Scientist: The surface our minibinder covers, on a RING-type domain-containing protein from Bacteroidota, spans helices, strands and loops, with acidic side chains among hydrophobic ones.

The target is: MSQKFVECGQHGKQEMALICTHLAHSVSGDTPLGFHEHDEGDMGRPDAWCDQCNMVLDKAETEDELDEWFTSCDHKIVCVNCWDEVKIQNINTSDE

The starting binder is: SKKRLKKKIKKLYKKTEELLKKVSGGKKARETLREIKKSGEVNLRTYLILKFMYMRLIFYLFN

Backbone model:
């Protein structure tokens, strides 16, 4: 199927990826926010989210709460190179 | 309830499977669907896995 593209100010025309709003606003941040991803990766970069969003996800006990989590993450579109940079900047000491 | 969750998983599975037919890649996603169908597990983890696949497929196909 066709790929979707975004115009990135730093990286030019690139494929799109999704990260939570907190990660999207973390560029130039001093403190890593954590980085979580769902590894079904042969369809581009996986969706990713920070530790704060992950804590909310871990507390969900019903499918309705999971659905609400997807809405509240408010994922932002970034380029795949920004996705890779955000991962590097926000991965902390949890190397599983 | 577990009965309600089972119905939601079945519905989401069918929607996800339909969208995967429209993608040229997705071998790992298709393997995961086969594992979910074979196991028949009814839990929140299964729902979450399906929801991630579904939401990414919607994004990939319609954005």
């Amino acid at each position: 199927m066709s790929q979707k593209f975004v115009e990135c100010g730093q990286h030019g025309k690139q494929e799109m990826a999704l990260i939570c709003t907190h990660l999207a606003h973390s560029v130039s941040g001093d403190t890593p926010l954590g980085f979580h991803e769902h590894d079904e990766g042969d369809m581009g970069r996986p969706d990713a989210w920070c530790d704060q969003c992950n804590m909310v996800l871990d507390k969900a006990e019903t499918e309705d709460e999971l659905d609400e989590w997807f809405t509240s993450c408010d994922h932002k579109i970034v380029c795949v190179n920004c996705w890779d940079e955000v991962k590097i900047q926000n991965i902390n000491t949890s190397d599983e | 309830s577990k009965k309600r969750l089972k119905k939601k998983i079945k519905k989401l599975y069918k929607k996800t499977e339909e969208l995967l037919k429209k993608v040229s890649g997705g071998k790992k996603a298709r393997e995961t669907l086969r594992e979910i169908k074979k196991s028949g597990e009814v839990n929140l983890r299964t729902y979450l896995i399906l929801k991630f696949m579904y939401m990414r497929l919607i994004f990939y196909l319609f954005n």

Colleague: All structures and changes in binding here are computed, and none is confirmed by measurement. The binder's third helix lies across that surface. Each trial is compared with the parent, the best design so far.

Scientist: What happens with L48A, R56M and L57S?

Colleague: Predicted binding is much weaker. In the third helix, Leu48 rests against target Leu57, Leu66 and Phe70, whereas alanine only grazes Leu66. Met56 trades target Glu40, Met43 and Pro46 for Leu18 and Asp47, and Ser57 loses target Met43. Lost packing is a plausible cause, though no edit is isolated.

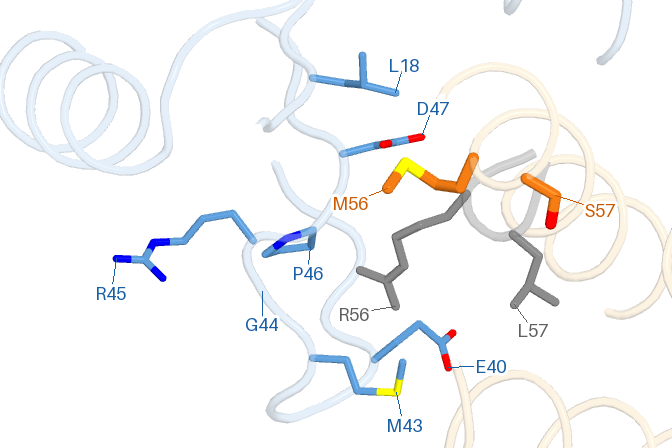
R56M and L57S near target Glu40, Met43 and Asp47, with old side chains gray, new ones orange and target residues blue. Each close-up shows one of several predicted models, with close polar atoms joined by dashes; some don't hold up in repeat predictions, and the text doesn't count them.

Scientist: And A29G with L48Y?

Colleague: The pair is predicted to be harmful. Tyr48 keeps only target Leu66, so this hydrophobic patch may suit leucine better than a smaller or bulkier residue. Ala29 has little contact to lose, but glycine could also loosen the second helix.

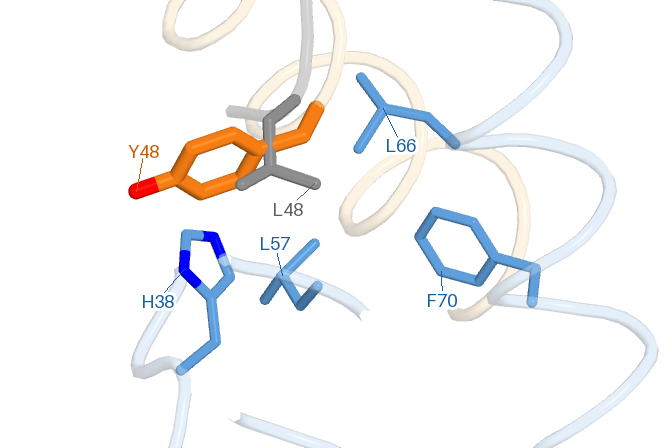
L48Y beside target Leu57, Leu66 and Phe70.

Scientist: How about K28H and Y47R?

Colleague: They are predicted to diminish binding sharply. In the parent, Lys28 of the second helix forms a salt bridge with target Asp39, while Tyr47 of the third lies against Glu63, Leu66 and Asp67 and hydrogen-bonds to Asp67. The variant cannot be placed reliably, so its contacts are unknown.

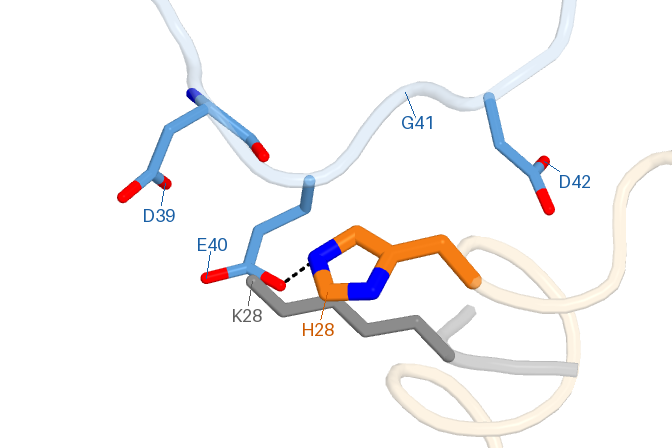
K28H near target Asp39 and Asp42.

Scientist: What does L44R do alone?

Colleague: It is predicted to be harmless, with no clear gain. Leu44, early in the third helix, touches target Glu61, Thr62, Glu63 and Leu66. Arginine keeps Leu66 and hydrogen-bonds to the backbone of target Leu57 and Ala60, perhaps compensating for the lost packing.

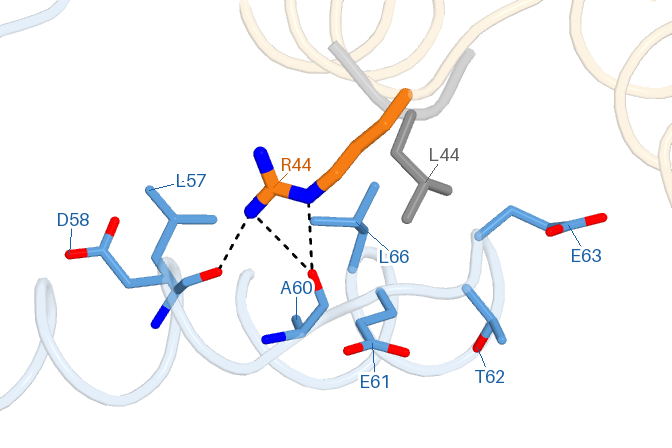
L44R among target Leu57, Ala60 and Leu66.

Scientist: Suppose the edits are M55L, R56E and L61P.

Colleague: Then predicted binding is weaker. Leu55 adds target Leu18 and His75 to the Phe70 contact. Glu56 hydrogen-bonds to target His38 but puts a negative charge near Asp47, which probably repels it. Pro61 brushes target Gln3 and Lys4, where leucine has no stable contact, and might also distort the helix's end.

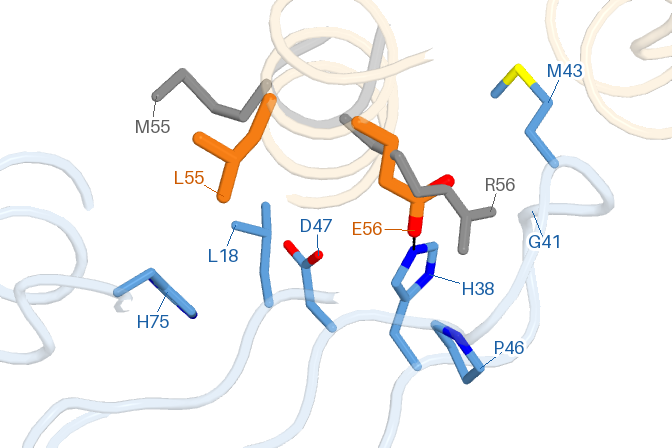
R56E and M55L near target Leu18, His38, Asp47 and His75.

Scientist: What about K27I?

Colleague: That edit is predicted to boost binding, and it joins the parent. Either residue at this second-helix position hydrogen-bonds to target Asp42 through its backbone, so local contacts don't explain the gain. Elsewhere, binder Tyr60 now leans on target Met43 and hydrogen-bonds to its backbone, suggesting an indirect effect.

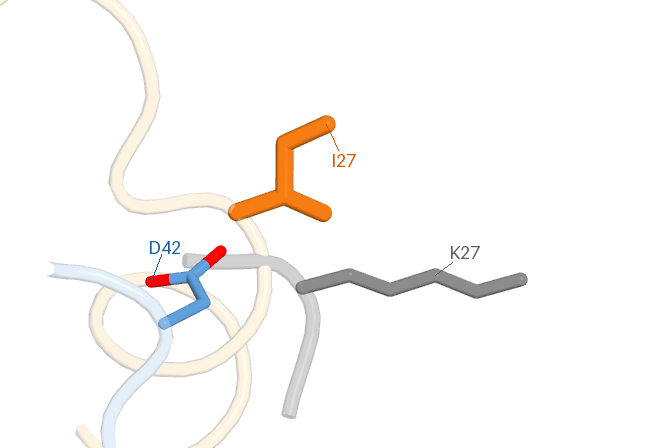
K27I beside target Asp42.

Scientist: How do K8W and G26N fare?

Colleague: They are predicted to be very harmful. The parent's Lys8, in the first helix, lies against target Glu63 and forms salt bridges with Asp64 and Asp67, which tryptophan cannot do. Gly26 only skims target Asp42 and Met43, though its flexibility may matter to its loop. With no trustworthy model of this complex, both explanations are tentative.

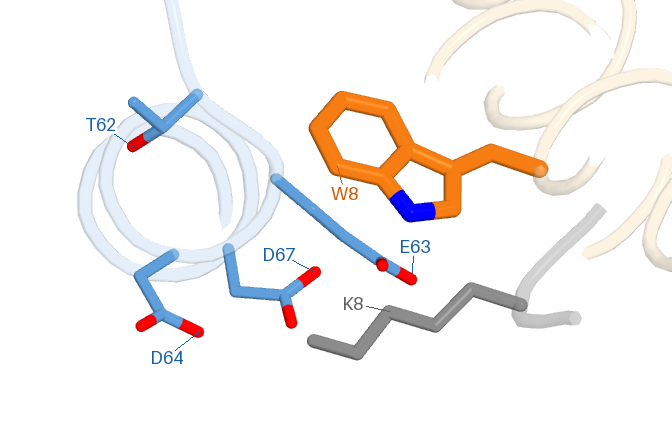
K8W facing target Glu63, Asp64 and Asp67.

Scientist: And R4Q together with Y47D?

Colleague: Predicted binding is far weaker, and the binder's placement is uncertain. Glutamine cannot keep the salt bridges from Arg4, in the first helix, to target Glu63 and Asp64. Aspartate replaces Tyr47's ring with a negative charge where Glu63 and Asp67 would be neighbors. Since arginine there also accompanies a large loss, the ring may matter, but neither substitution appears alone.

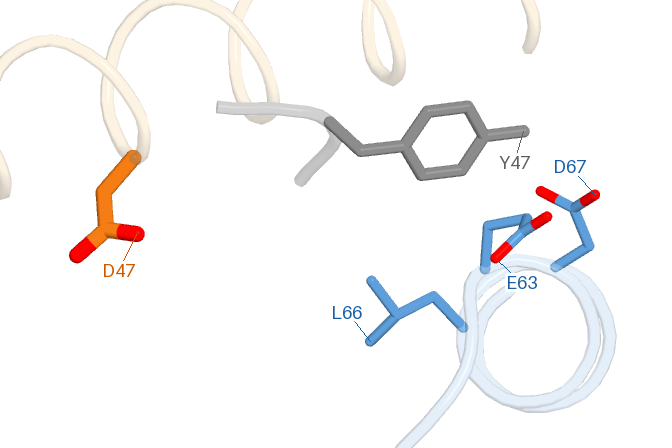
Y47D laid onto the parent's pose, near target Glu63, Leu66 and Asp67.

Scientist: What comes of K8R and I49E?

Colleague: Together they are predicted to be helpful, and both carry forward. Arg8 keeps the salt bridges to target Asp64 and Asp67 and adds one to Glu63, as its broad charged group permits. In the third helix, Ile49 just reaches target His38, while glutamate makes no lasting contact. Either edit could be responsible.

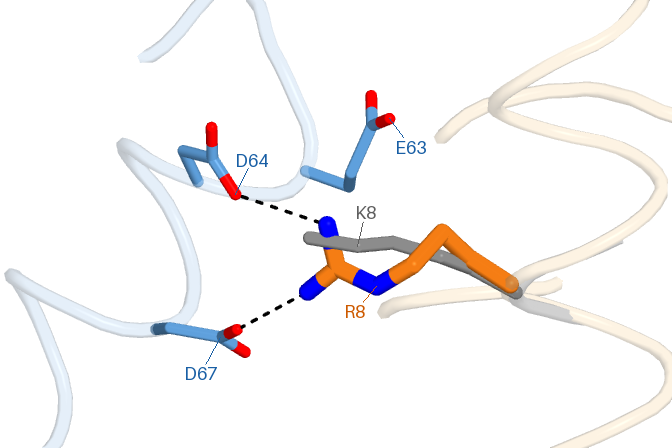
K8R with target Glu63, Asp64 and Asp67.

Scientist: What is the effect of L57K?

Colleague: It is predicted to diminish binding greatly. Binder Leu57 touches target Met43 only lightly in this parent, and lysine actually packs against it, so the contacts don't account for the loss. A charge may be poorly tolerated there, or leucine may support the binder's fold.

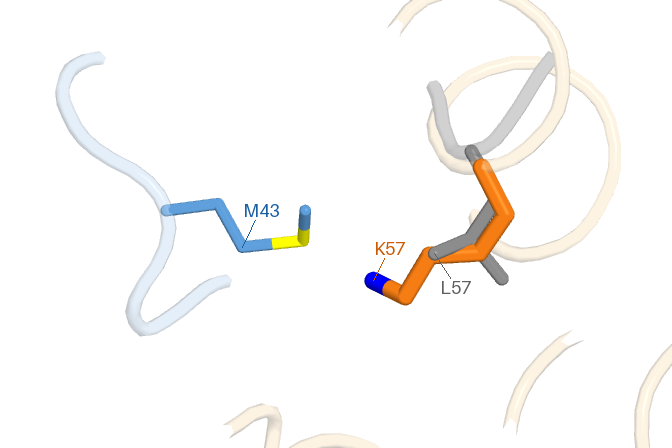
L57K next to target Met43.

Scientist: And N63D, at the binder's tail?

Colleague: Predicted binding is about the same, so the parent stays. Both residues touch target Ile77. A backbone hydrogen bond with target Lys4 disappears, apparently at little cost.

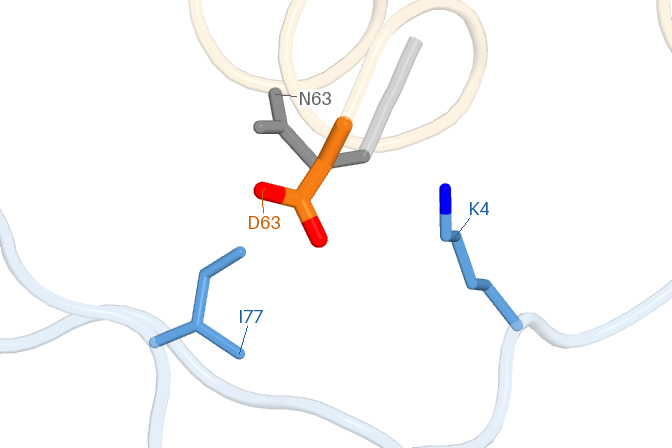
N63D near target Lys4 and Ile77.

Scientist: What about R8K, I27K and R56K?

Colleague: Predicted binding is stronger, making this the new parent. The first two restore starting residues: Lys8 drops the salt bridge to target Glu63, and Lys27 barely reaches Asp42. Like arginine, Lys56 touches target Met43, pairs with Asp47 and hydrogen-bonds to the backbone of Met43 and Arg45. It adds packing against Leu18 and Glu40 and a salt bridge to Glu40. Binder Met55 also gains target His75, while Phe52 loses Asp47. Lysine's fit between two acids is a likely contributor, though it is not isolated.

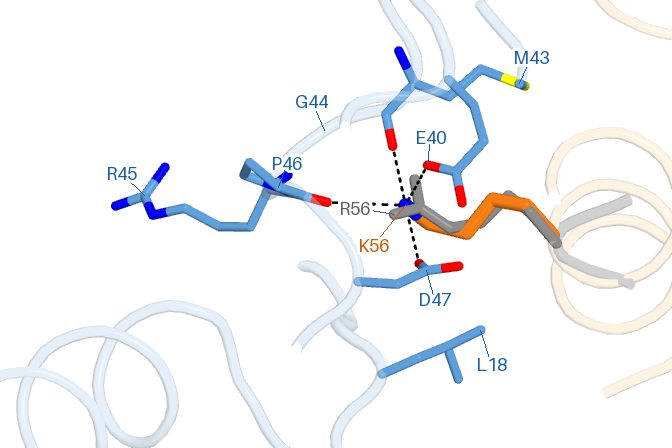
R56K among target Leu18, Glu40, Met43, Arg45 and Asp47.

Scientist: How does V23T with F59I turn out?

Colleague: The combination is predicted to be harmful. The loop residue at 23 shifts from target Ser2 to Met1. Ile59 keeps phenylalanine's partners, target Met16, Leu18 and Ile77, but may cover them less fully. Binder Lys56 loses target Leu18, while Tyr60 gains a backbone hydrogen bond with target Lys4. The cause is unclear.

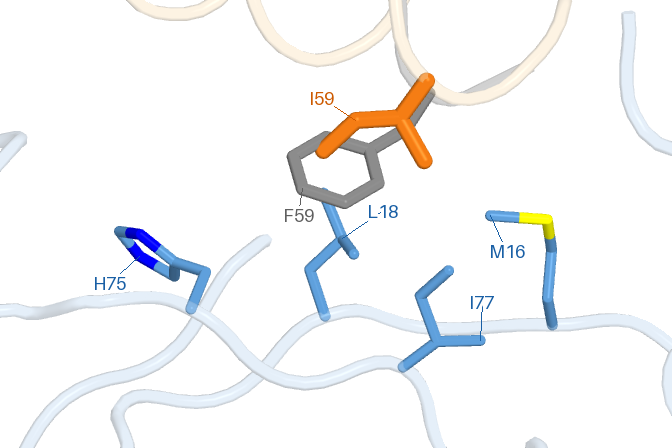
F59I against target Met16, Leu18 and Ile77.

Scientist: And R4Y, K8R and Y60N?

Colleague: They are predicted to diminish binding. Tyr4 leans on target Glu63, which Arg4 only grazes in this parent, and Arg8 matches lysine's contacts. The clearest loss is near the third helix's end, where Tyr60 covers target Met1, Ser2, Met16 and Met43 and hydrogen-bonds to the Met43 backbone. The smaller asparagine loses that bond and keeps only glancing contacts. Binder Met55 also loses target His75.

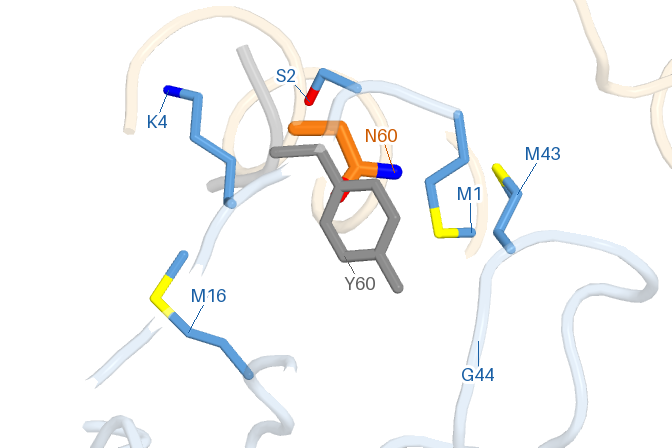
Y60N near target Met1, Ser2, Met16 and Met43.

Scientist: What does K22M do?

Colleague: It is predicted to be harmless but no improvement, so it is not kept. Neither side chain at this first-helix position holds a contact with the target.

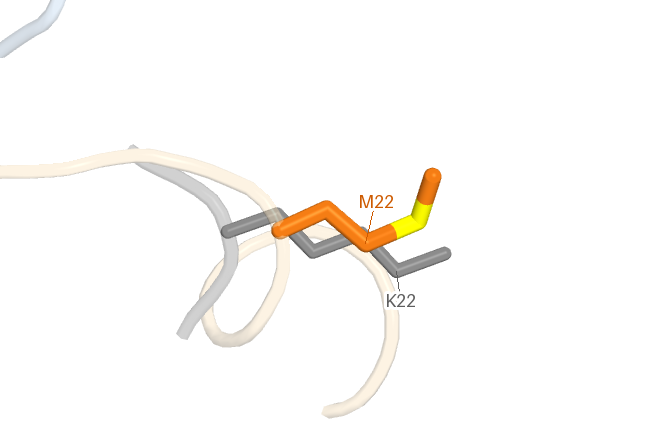
K22M, with no target residue close enough to draw.

Scientist: And K27A, L57I and Y60F?

Colleague: Predicted binding is weaker. Ala27 regains the backbone hydrogen bond to target Asp42, but Ile57 only brushes Met43. Phe60, lacking tyrosine's hydroxyl, loses the hydrogen bond to Met43 and keeps only Met16. Binder Met55 and Lys56 lose target His75 and Leu18, respectively. As with asparagine, the result suggests that Tyr60's hydroxyl matters, though other edits accompany both.

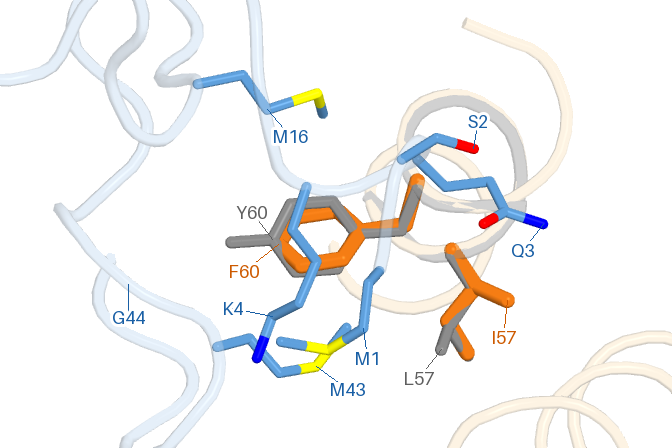
Y60F and L57I near target Met1, Ser2, Met16 and Met43.

Scientist: Which design is best overall?

Colleague: The one from the R8K, I27K and R56K trial. After those reversions it differs from the start only by I49E and R56K, yet its predicted binding is far stronger and its interface is modelled with confidence.

Its sequence is: SKKRLKKKIKKLYKKTEELLKKVSGGKKARETLREIKKSGEVNLRTYLELKFMYMKLIFYLFN

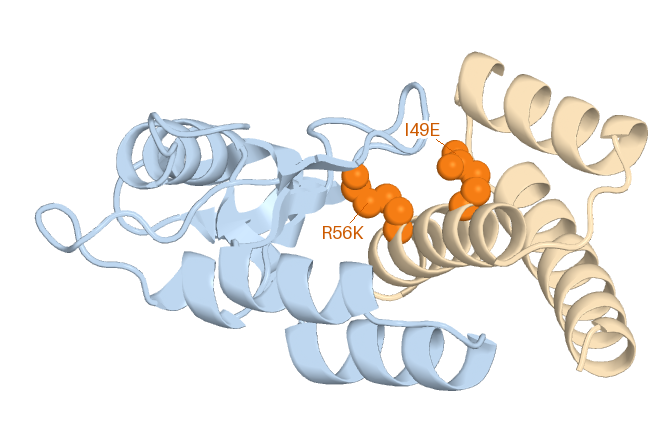
The whole final complex, with the target pale blue, the binder pale orange and side chains that differ from the start as orange spheres.

Scientist: So what does this target want from a binder?

Colleague: The predictions favor a third helix that covers the target's hydrophobic residues: Leu48 on target Leu57, Leu66 and Phe70, Phe52 on His38, Trp49, Trp69 and Phe70, Met55 on Phe70 and His75, and Phe59 on Met16, Leu18 and Ile77. They favor tyrosines at binder positions 47 and 60, combining packing with hydrogen bonds to target Asp67 and the Met43 backbone, and leucine at 57.

Positive side chains suit the acids: lysine or arginine at binder position 8 for target Asp64 and Asp67, Lys51 for Asp67, and Lys56 between Glu40 and Asp47. Binder positions 22, 44 and 63 tolerate the substitutions tried.

The clearest thing to avoid is lysine at binder position 57. On the less certain evidence of combined edits, the predictions also disfavor acids at 47 or 56, losing the charge at 8, resizing Leu48, and replacing either interface tyrosine.